Scientist: An isoleucine lies exposed on a helix, flanked by acidic side chains, at this site on the molybdopterin synthase sulfur carrier subunit from Chloroflexota. The binder is a nanobody, and numbering is sequential along each chain.

Target: MKVTVKTFAALRDIIGSANVEIDVSSDATVREVLIAVNEIYPKMDKIASQIMIAVNMEYVDLDHAVHQNDEVALIPPVSGGSK

Starting nanobody: QVQLVESGGGPVEAGGSLRLSCAASGRNFDNALMAWFRQAPGKEREFLSVLNWNNGISSIADSVKGRFTMSRDPAKITVYLQMNGLKPEDTAVYYCAARPRGPYRPLRTPGNYDDWGQGTQVTVSS

A model of the two together, with the target as the first chain:
């Protein structure tokens, strides 16, 4: 299934892309999406545990299920890197 | 290329626990993905879990969520599969797999992993 990943603000500058589409399994969670995006953007290795994640504009944890055409937003840490 | 050696399999009673180990040796673990699969008799390989080596973030298949946990020890260059609450239907050969950094490929497909261990048998008796 297809999931769109969006990056914002300073995170977009760090990893160099605003949007990417990925194919994940039908029973995937945000964890699988984060691992997939991290493979594409290796600079995420150091910050992956610190980012916040929203699915369709709602903050979620890594165990949240994802569905076809969901938009997953990667949001930089609130302190130090969010601006 | 990565060499993978699984251990920790064996017979276990239903409800018991096992910890499988996969010792890795070789080069270039930057952005490496490590995974566990299993294959029961007469079935295709089933995805269980995947872990990003660099940051330790892992994902677990729904079928074993809450019972199985994947982890790593960077000092020993080893990944683990902790299996609790084992059932007879968990009987299978368990495989460790790895793939190097490259273009994104679906994480749950066995054909997308380049390196495989020999497998370790887990047999759960009732």
């Amino acid at each position: 299934m297809k999931v769109t990943v969006k990056t914002f603000a300073a995170l977009r500058d760090i990893i160099g892309s605003a949007n990417v589409e990925i194919d994940v399994s039908s029973d995937a969670t945000v964890r699988e999406v984060l691992i997939a995006v991290n493979e594409i953007y290796p600079k995420m290795d150091k910050i992956a545990s610190q980012i916040m994640i929203a699915v369709n504009m709602e903050y979620v944890d890594l165990d949240h299920a994802v569905h076809q055409n969901d938009e997953v937003a990667l949001i930089p840490p609130v302190s130090g890197g969010s601006k | 290329q990565v060499q993978l050696v699984e251990s920790g399999g064996g017979p276990v009673e239903a409800g018991g626990s096992l910890r499988l180990s996969c010792a890795a040796s070789g080069r270039n673990f930057d952005n490496a993905l490590m995974a566990w699969f299993r294959q029961a008799p007469g079935k295709e390989r089933e995805f269980l879990s995947v872990l990003n080596w660099n940051n330790g973030i892992s994902s677990i298949a729904d079928s074993v969520k809450g019972r199985f946990t994947m982890s790593r020890d960077p000092a020993k260059i080893t990944v683990y599969l902790q299996m609790n609450g084992l059932k007879p239907e968990d009987t299978a050969v368990y495989y460790c797999a790895a793939r190097p950094r490259g273009p994104y490929r679906p994480l749950r497909t066995p054909g997308n992993y380049d390196d495989w261990g020999q497998g370790t048998q887990v047999t759960v008796s009732s």

Colleague: Every structure and every effect on binding we discuss is computed, and none is measured. Each mutant alters the working design, the best nanobody so far, and is compared with it.

Scientist: What does I57L do in CDR2?

Colleague: It gives a better predicted binder and becomes the working design. The isoleucine rests against target Ile35 and Ala48, whereas leucine meets Leu34 and Ile35. Moving the branch away from the backbone probably suits this hydrophobic patch.

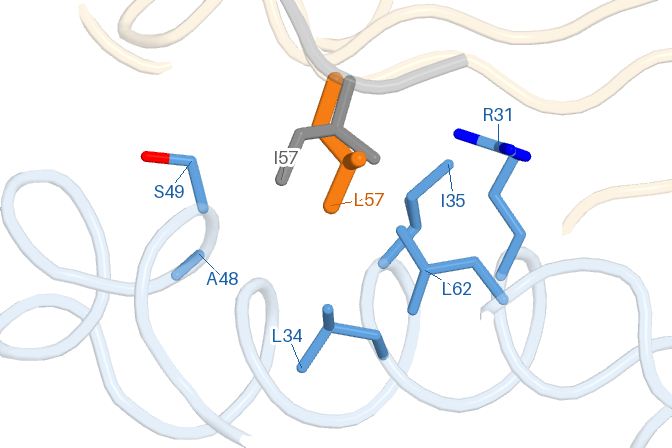
I57L near target Leu34, Ile35 and Ala48, with the old side chain gray, the new one orange and target residues blue. Only one of the repeated predictions is pictured each time, with dashes for its possible hydrogen bonds; the text follows the consensus of the predictions, so the two can differ.

Scientist: And S58P in CDR2 with P100R in CDR3?

Colleague: That mutant ranks lower. The backbone of binder Ser58 hydrogen-bonds to target Arg31, and with proline only a faint contact remains. Position 100 just grazes target Glu39 either way. The lost bond may matter, but the mutations aren't separated.

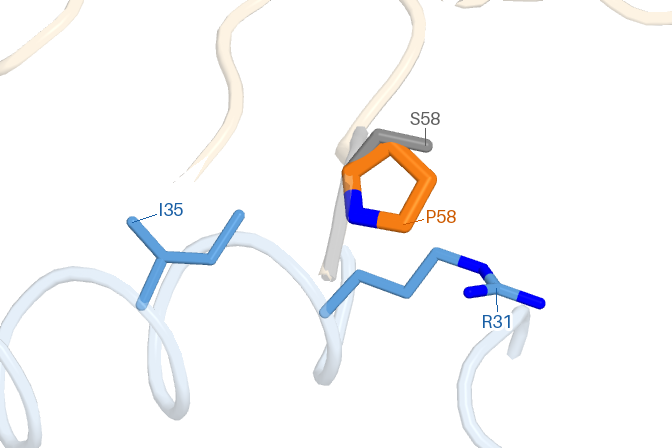
S58P beside target Arg31 and Ile35.

Scientist: How about V50I in CDR2 with L107E in CDR3?

Colleague: Predicted binding is weaker. Either residue at 50 only brushes target Ile35. Binder Leu107 covers target Ile35 and Ala36, while glutamate brings a negative charge near target Glu32. Repulsion in place of hydrophobic contact is the likelier cause.

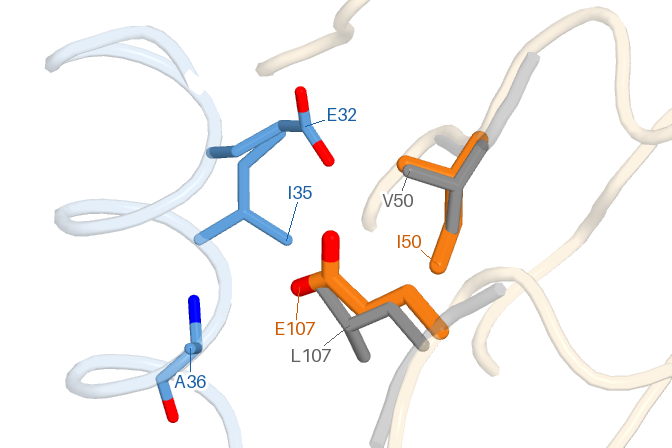
L107E and V50I with target Glu32, Ile35 and Ala36.

Scientist: What about S59K in CDR2 with L107G?

Colleague: It ranks far lower, with no reliable placement on the target. Binder Ser59 normally sits against target Arg31 and Glu32, where a long lysine might not fit, and glycine removes the side chain covering Ile35 and Ala36. Either could be responsible.

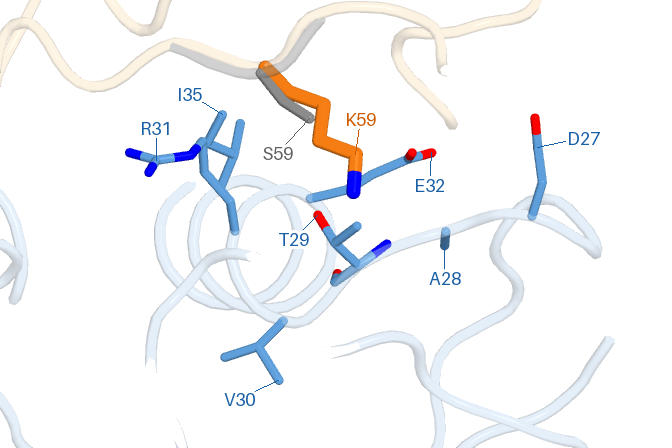
S59K laid onto the earlier design's pose, near target Arg31 and Glu32.

Scientist: Suppose CDR3 takes R101N and G102F.

Colleague: That is a much poorer predicted binder, and its position is uncertain. Binder Arg101 forms a salt bridge with target Asp45, bonds to the Asn38 backbone and lies along Glu39 and Pro42. Asparagine lacks that reach and charge, while a ring replacing glycine could crowd target Glu39.

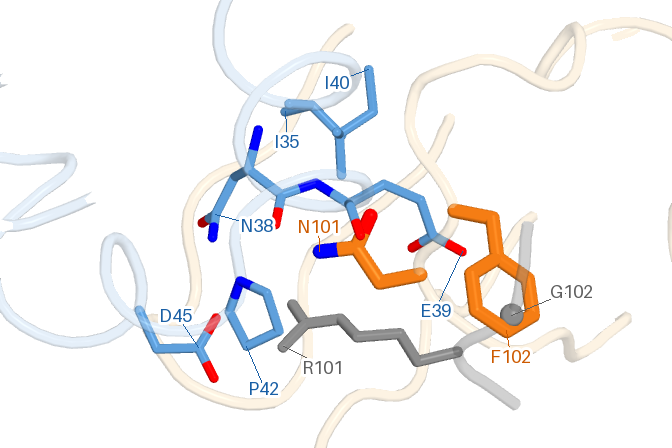
R101N and G102F laid onto the earlier design's pose, near target Asn38, Glu39, Pro42 and Asp45.

Scientist: What happens with L57V and, in CDR3, R108K?

Colleague: Predicted binding is much weaker, and no dependable complex emerges. Binder Arg108 touches target Ser25 and forms salt bridges with Asp27 and Glu32. Lysine keeps the charge but may not span these acids as arginine's broad tip does. Valine might also fall short of target Leu34.

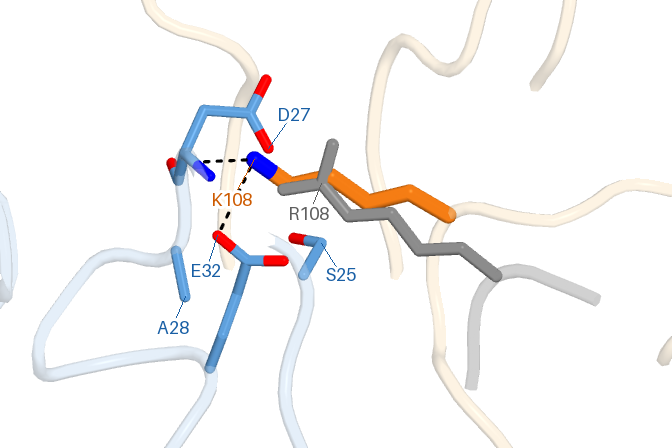
R108K with target Ser25, Asp27 and Glu32.

Scientist: And P106N alone, in CDR3?

Colleague: The ranking is about the same, so it isn't kept. Proline skims target Asp23, and asparagine adds only glancing contacts with Val24 and Ser25. The position appears to be peripheral.

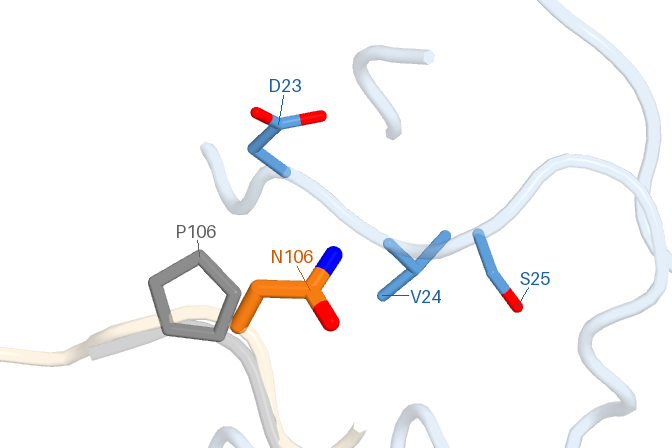
P106N beside target Asp23, Val24 and Ser25.

Scientist: How do N55Y and S59D fare together in CDR2?

Colleague: They rank far lower, leaving the binding mode unresolved. Binder Asn55 hydrogen-bonds to target Asn38 and the Asp45 backbone, an arrangement tyrosine is unlikely to reproduce. Aspartate at 59 would also put a negative charge near target Glu32.

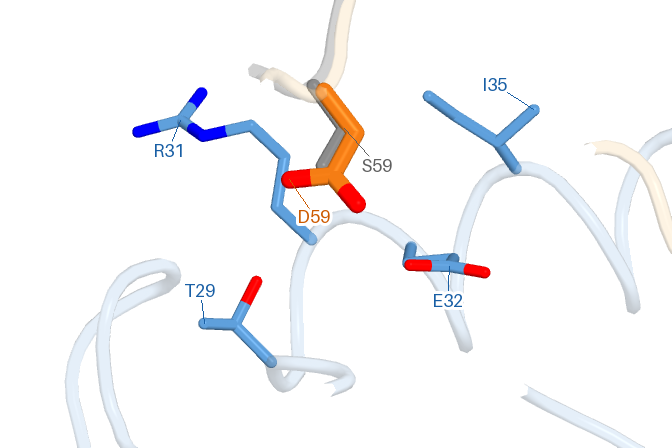
S59D laid onto the earlier design's pose, near target Arg31 and Glu32.

Scientist: What of L57Y with L107V?

Colleague: The mutant is a far poorer predicted binder, without a trustworthy pose. Both original leucines lean on target Ile35. Tyrosine may be too large at 57, or valine too short at 107, and this pair can't tell us which.

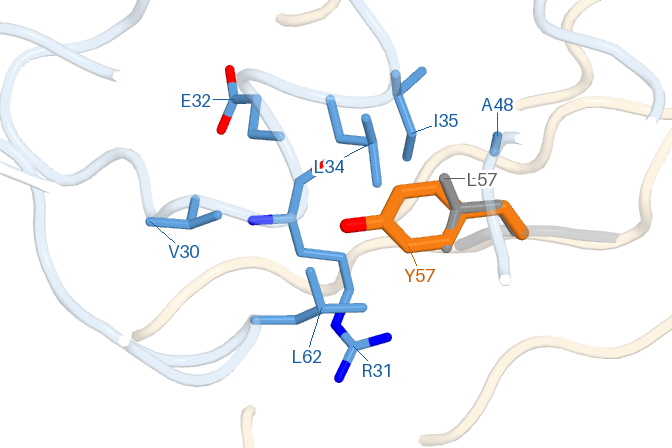
L57Y laid onto the earlier design's pose, near target Leu34, Ile35 and Ala48.

Scientist: And N55Y paired with L107I?

Colleague: Predicted binding is far weaker, again with no settled placement. Losing the hydrogen bonds of binder Asn55 is a suspect shared with the other N55Y mutant. Isoleucine could also fit target Ile35 and Ala36 less well than leucine.

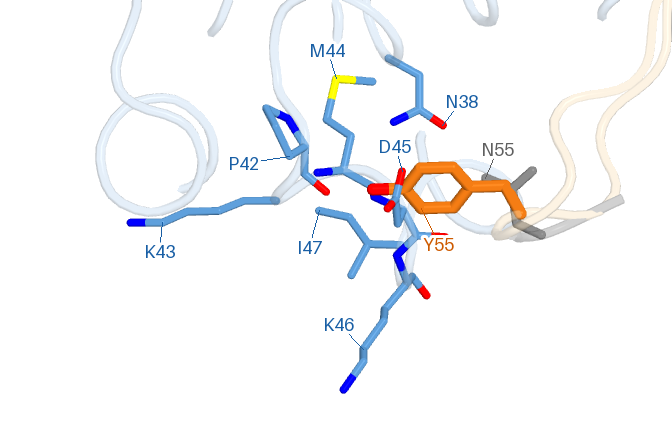
N55Y laid onto the earlier design's pose, near target Asn38 and Asp45.

Scientist: What does Y104N with P106N do in CDR3?

Colleague: It ranks higher, and both mutations enter the working design. Binder Tyr104 bonds to the target Asp23 backbone and touches Ala36 and Ile40, while asparagine lies against Ile22 and Ile40. Position 106 stays marginal. Since P106N alone changes little, Y104N probably drives the gain, although the contacts don't show why.

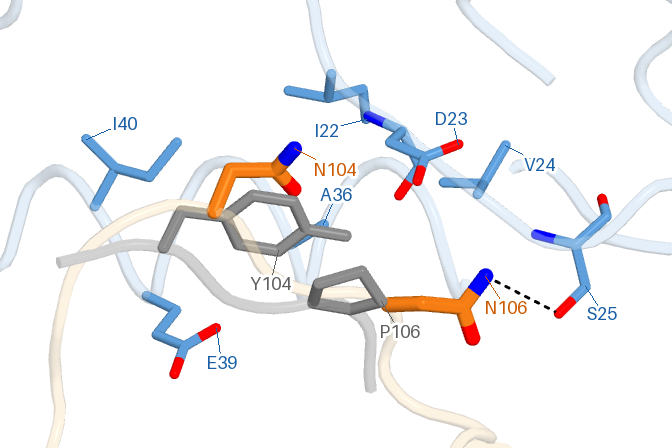
Y104N and P106N with target Ile22, Asp23, Ala36 and Ile40.

Scientist: How does L33F fare in CDR1?

Colleague: It is a much poorer predicted binder. Leucine contacts target Glu39, and phenylalanine keeps that and adds Ile35, so the contacts don't explain the drop. Perhaps a rigid ring is awkward in this space.

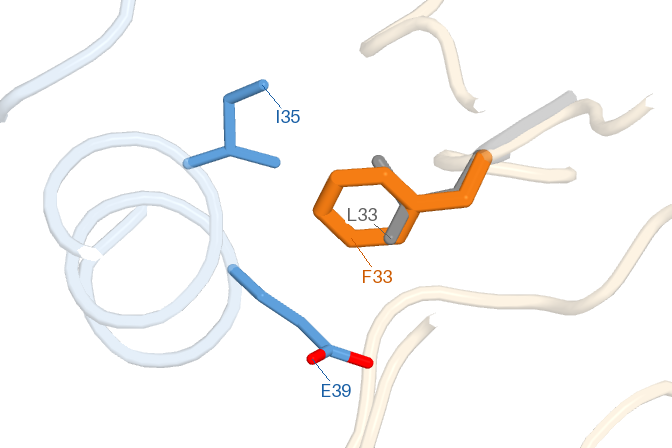
L33F with target Ile35 and Glu39.

Scientist: And N55L by itself?

Colleague: Predicted binding is much weaker. Leucine still touches target Asn38 and Asp45, but cannot make asparagine's hydrogen bonds. Binder Arg101 also loses its bonds to those residues, and new contacts from binder Asn31 don't make up for it. With both N55Y mutants, this suggests that 55 needs a compact polar side chain.

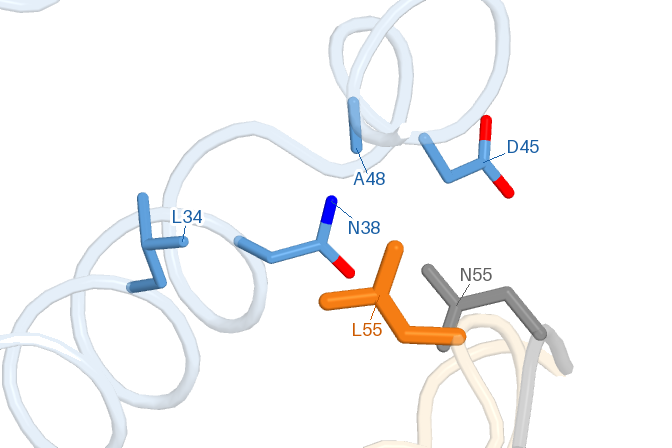
N55L with target Asn38 and Asp45.

Scientist: What about N54S, next door?

Colleague: Predicted binding is essentially unchanged, and the working design stays. Serine keeps the hydrogen bond to target Asp45 while giving up asparagine's broader contact with it, which seems dispensable.

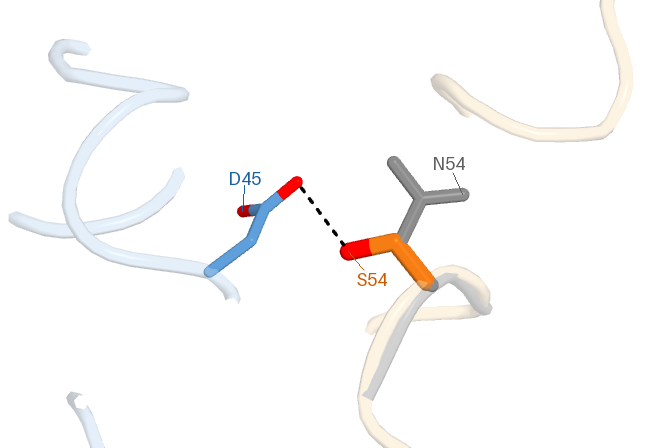
N54S beside target Asp45.

Scientist: Suppose L33V comes with R99F in CDR3.

Colleague: That ranks far lower. Valine touches target Ile35 and Glu39, but phenylalanine abandons the salt bridge from binder Arg99 to Glu39 and finds no lasting partner. The nanobody shifts, losing the hydrogen bonds of its Asn55 and the contact between its Leu57 and target Leu34. The salt bridge may anchor the pose, though L33V could contribute.

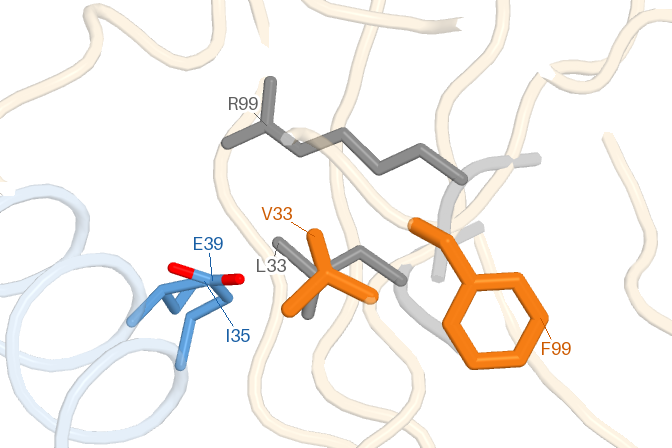
L33V and R99F with target Ile35 and Glu39.

Scientist: What does V50G do?

Colleague: It makes a poorer predicted binder. Position 50 hardly reaches target Ile35 before or after, yet binder Leu107 slips from Ile35 and Ala36 toward Glu32. Valine may support that leucine from within the nanobody.

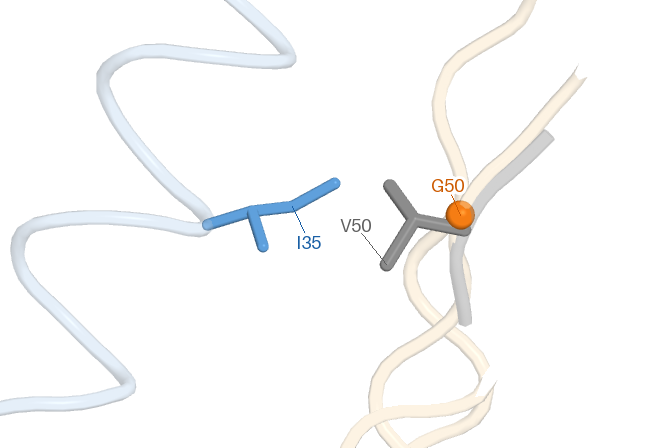
V50G near target Ile35.

Scientist: And N52R with N54V, both in CDR2?

Colleague: The mutant ranks about level and isn't carried forward. Binder Asn52 hydrogen-bonds to target Asn38, while arginine lies against it and forms a salt bridge with Asp45. Valine touches Asp45 but cannot bond to it, and binder Arg101 loses its salt bridge there and its hydrogen bonds to the target backbone. Gains and losses may cancel.

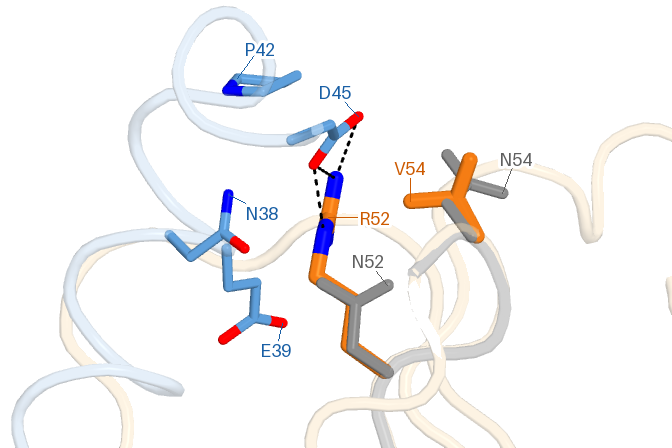
N52R and N54V with target Asn38, Glu39 and Asp45.

Scientist: How about R101S alone?

Colleague: Predicted binding is weaker. Arginine bonds to the backbone of target Asn38 and Glu39, touches Pro42 and pairs with Asp45, whereas serine scarcely reaches Glu39. With nothing new to take over at Asp45, the lost charge and reach plausibly explain it.

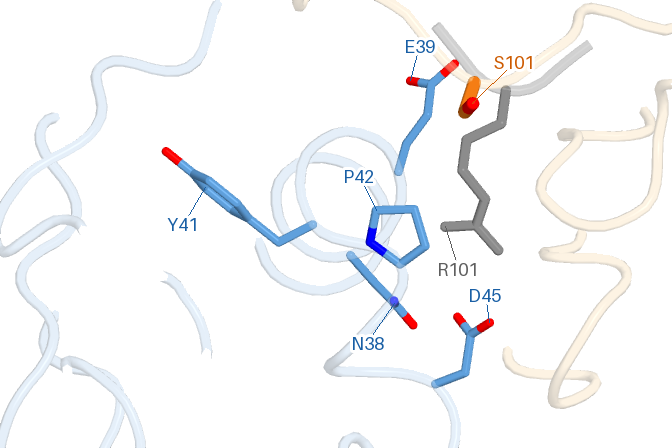
R101S with target Asn38, Glu39, Pro42 and Asp45.

Scientist: What about L33M with N52R?

Colleague: It is a better predicted binder and becomes the working design. Methionine keeps leucine's contact with target Glu39. Arginine again trades a hydrogen bond to target Asn38 for a salt bridge with Asp45, this time with binder Asn54 in place. Binder Arg101 loses its hydrogen bonds to the target backbone, but the backbone of binder Gly102 now bonds to Glu39, and binder Asn104 bonds to the target Glu21 backbone. Neither mutation appears alone, so the credit stays with the pair.

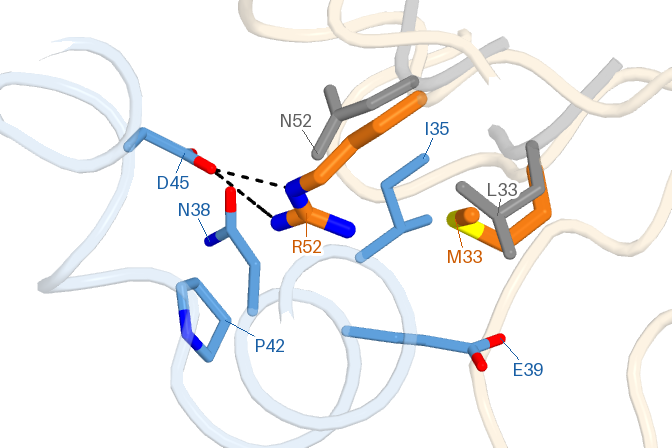
N52R and L33M with target Asn38, Glu39 and Asp45.

Scientist: Which design is best overall?

Colleague: That one, carrying L33M, N52R, I57L, Y104N and P106N. It ranks far higher than the starting nanobody, and its predicted interface is moderately confident.

Final nanobody: QVQLVESGGGPVEAGGSLRLSCAASGRNFDNAMMAWFRQAPGKEREFLSVLRWNNGLSSIADSVKGRFTMSRDPAKITVYLQMNGLKPEDTAVYYCAARPRGPNRNLRTPGNYDDWGQGTQVTVSS

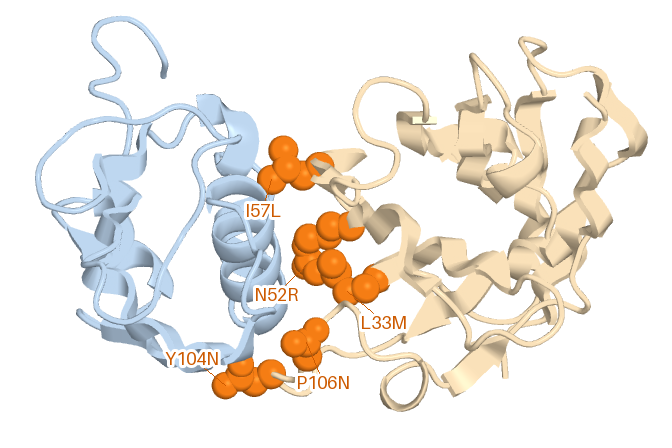
The whole final complex, with the target pale blue, the binder pale orange and side chains that differ from the start as orange spheres.

Scientist: So what does this target want from a binder?

Colleague: The predictions favor a hydrophobic center ringed by charged and polar contacts. Binder Leu57 and Leu107 cover target Leu34, Ile35 and Ala36, with Val50 apparently supporting them. Arginines face the target's acids: Arg108 at Asp27 and Glu32, Arg99 at Glu39, and Arg52 at Asp45, where Arg101 serves in earlier designs. The case for Leu107, Arg99 and Arg108 rests on their contacts and on paired mutations.

Binder position 55 favors asparagine, bonding to target Asn38 and the Asp45 backbone. The best design also has a flexible methionine at 33, a small serine at 59 and asparagine at 104, while 54 and 106 tolerate some change. The predictions argue against phenylalanine at 33, leucine at 55, glycine at 50 and removing an arginine whose acidic partner is left unmatched. More tentatively, they disfavor negative charge near target Glu32 and proline at binder position 58.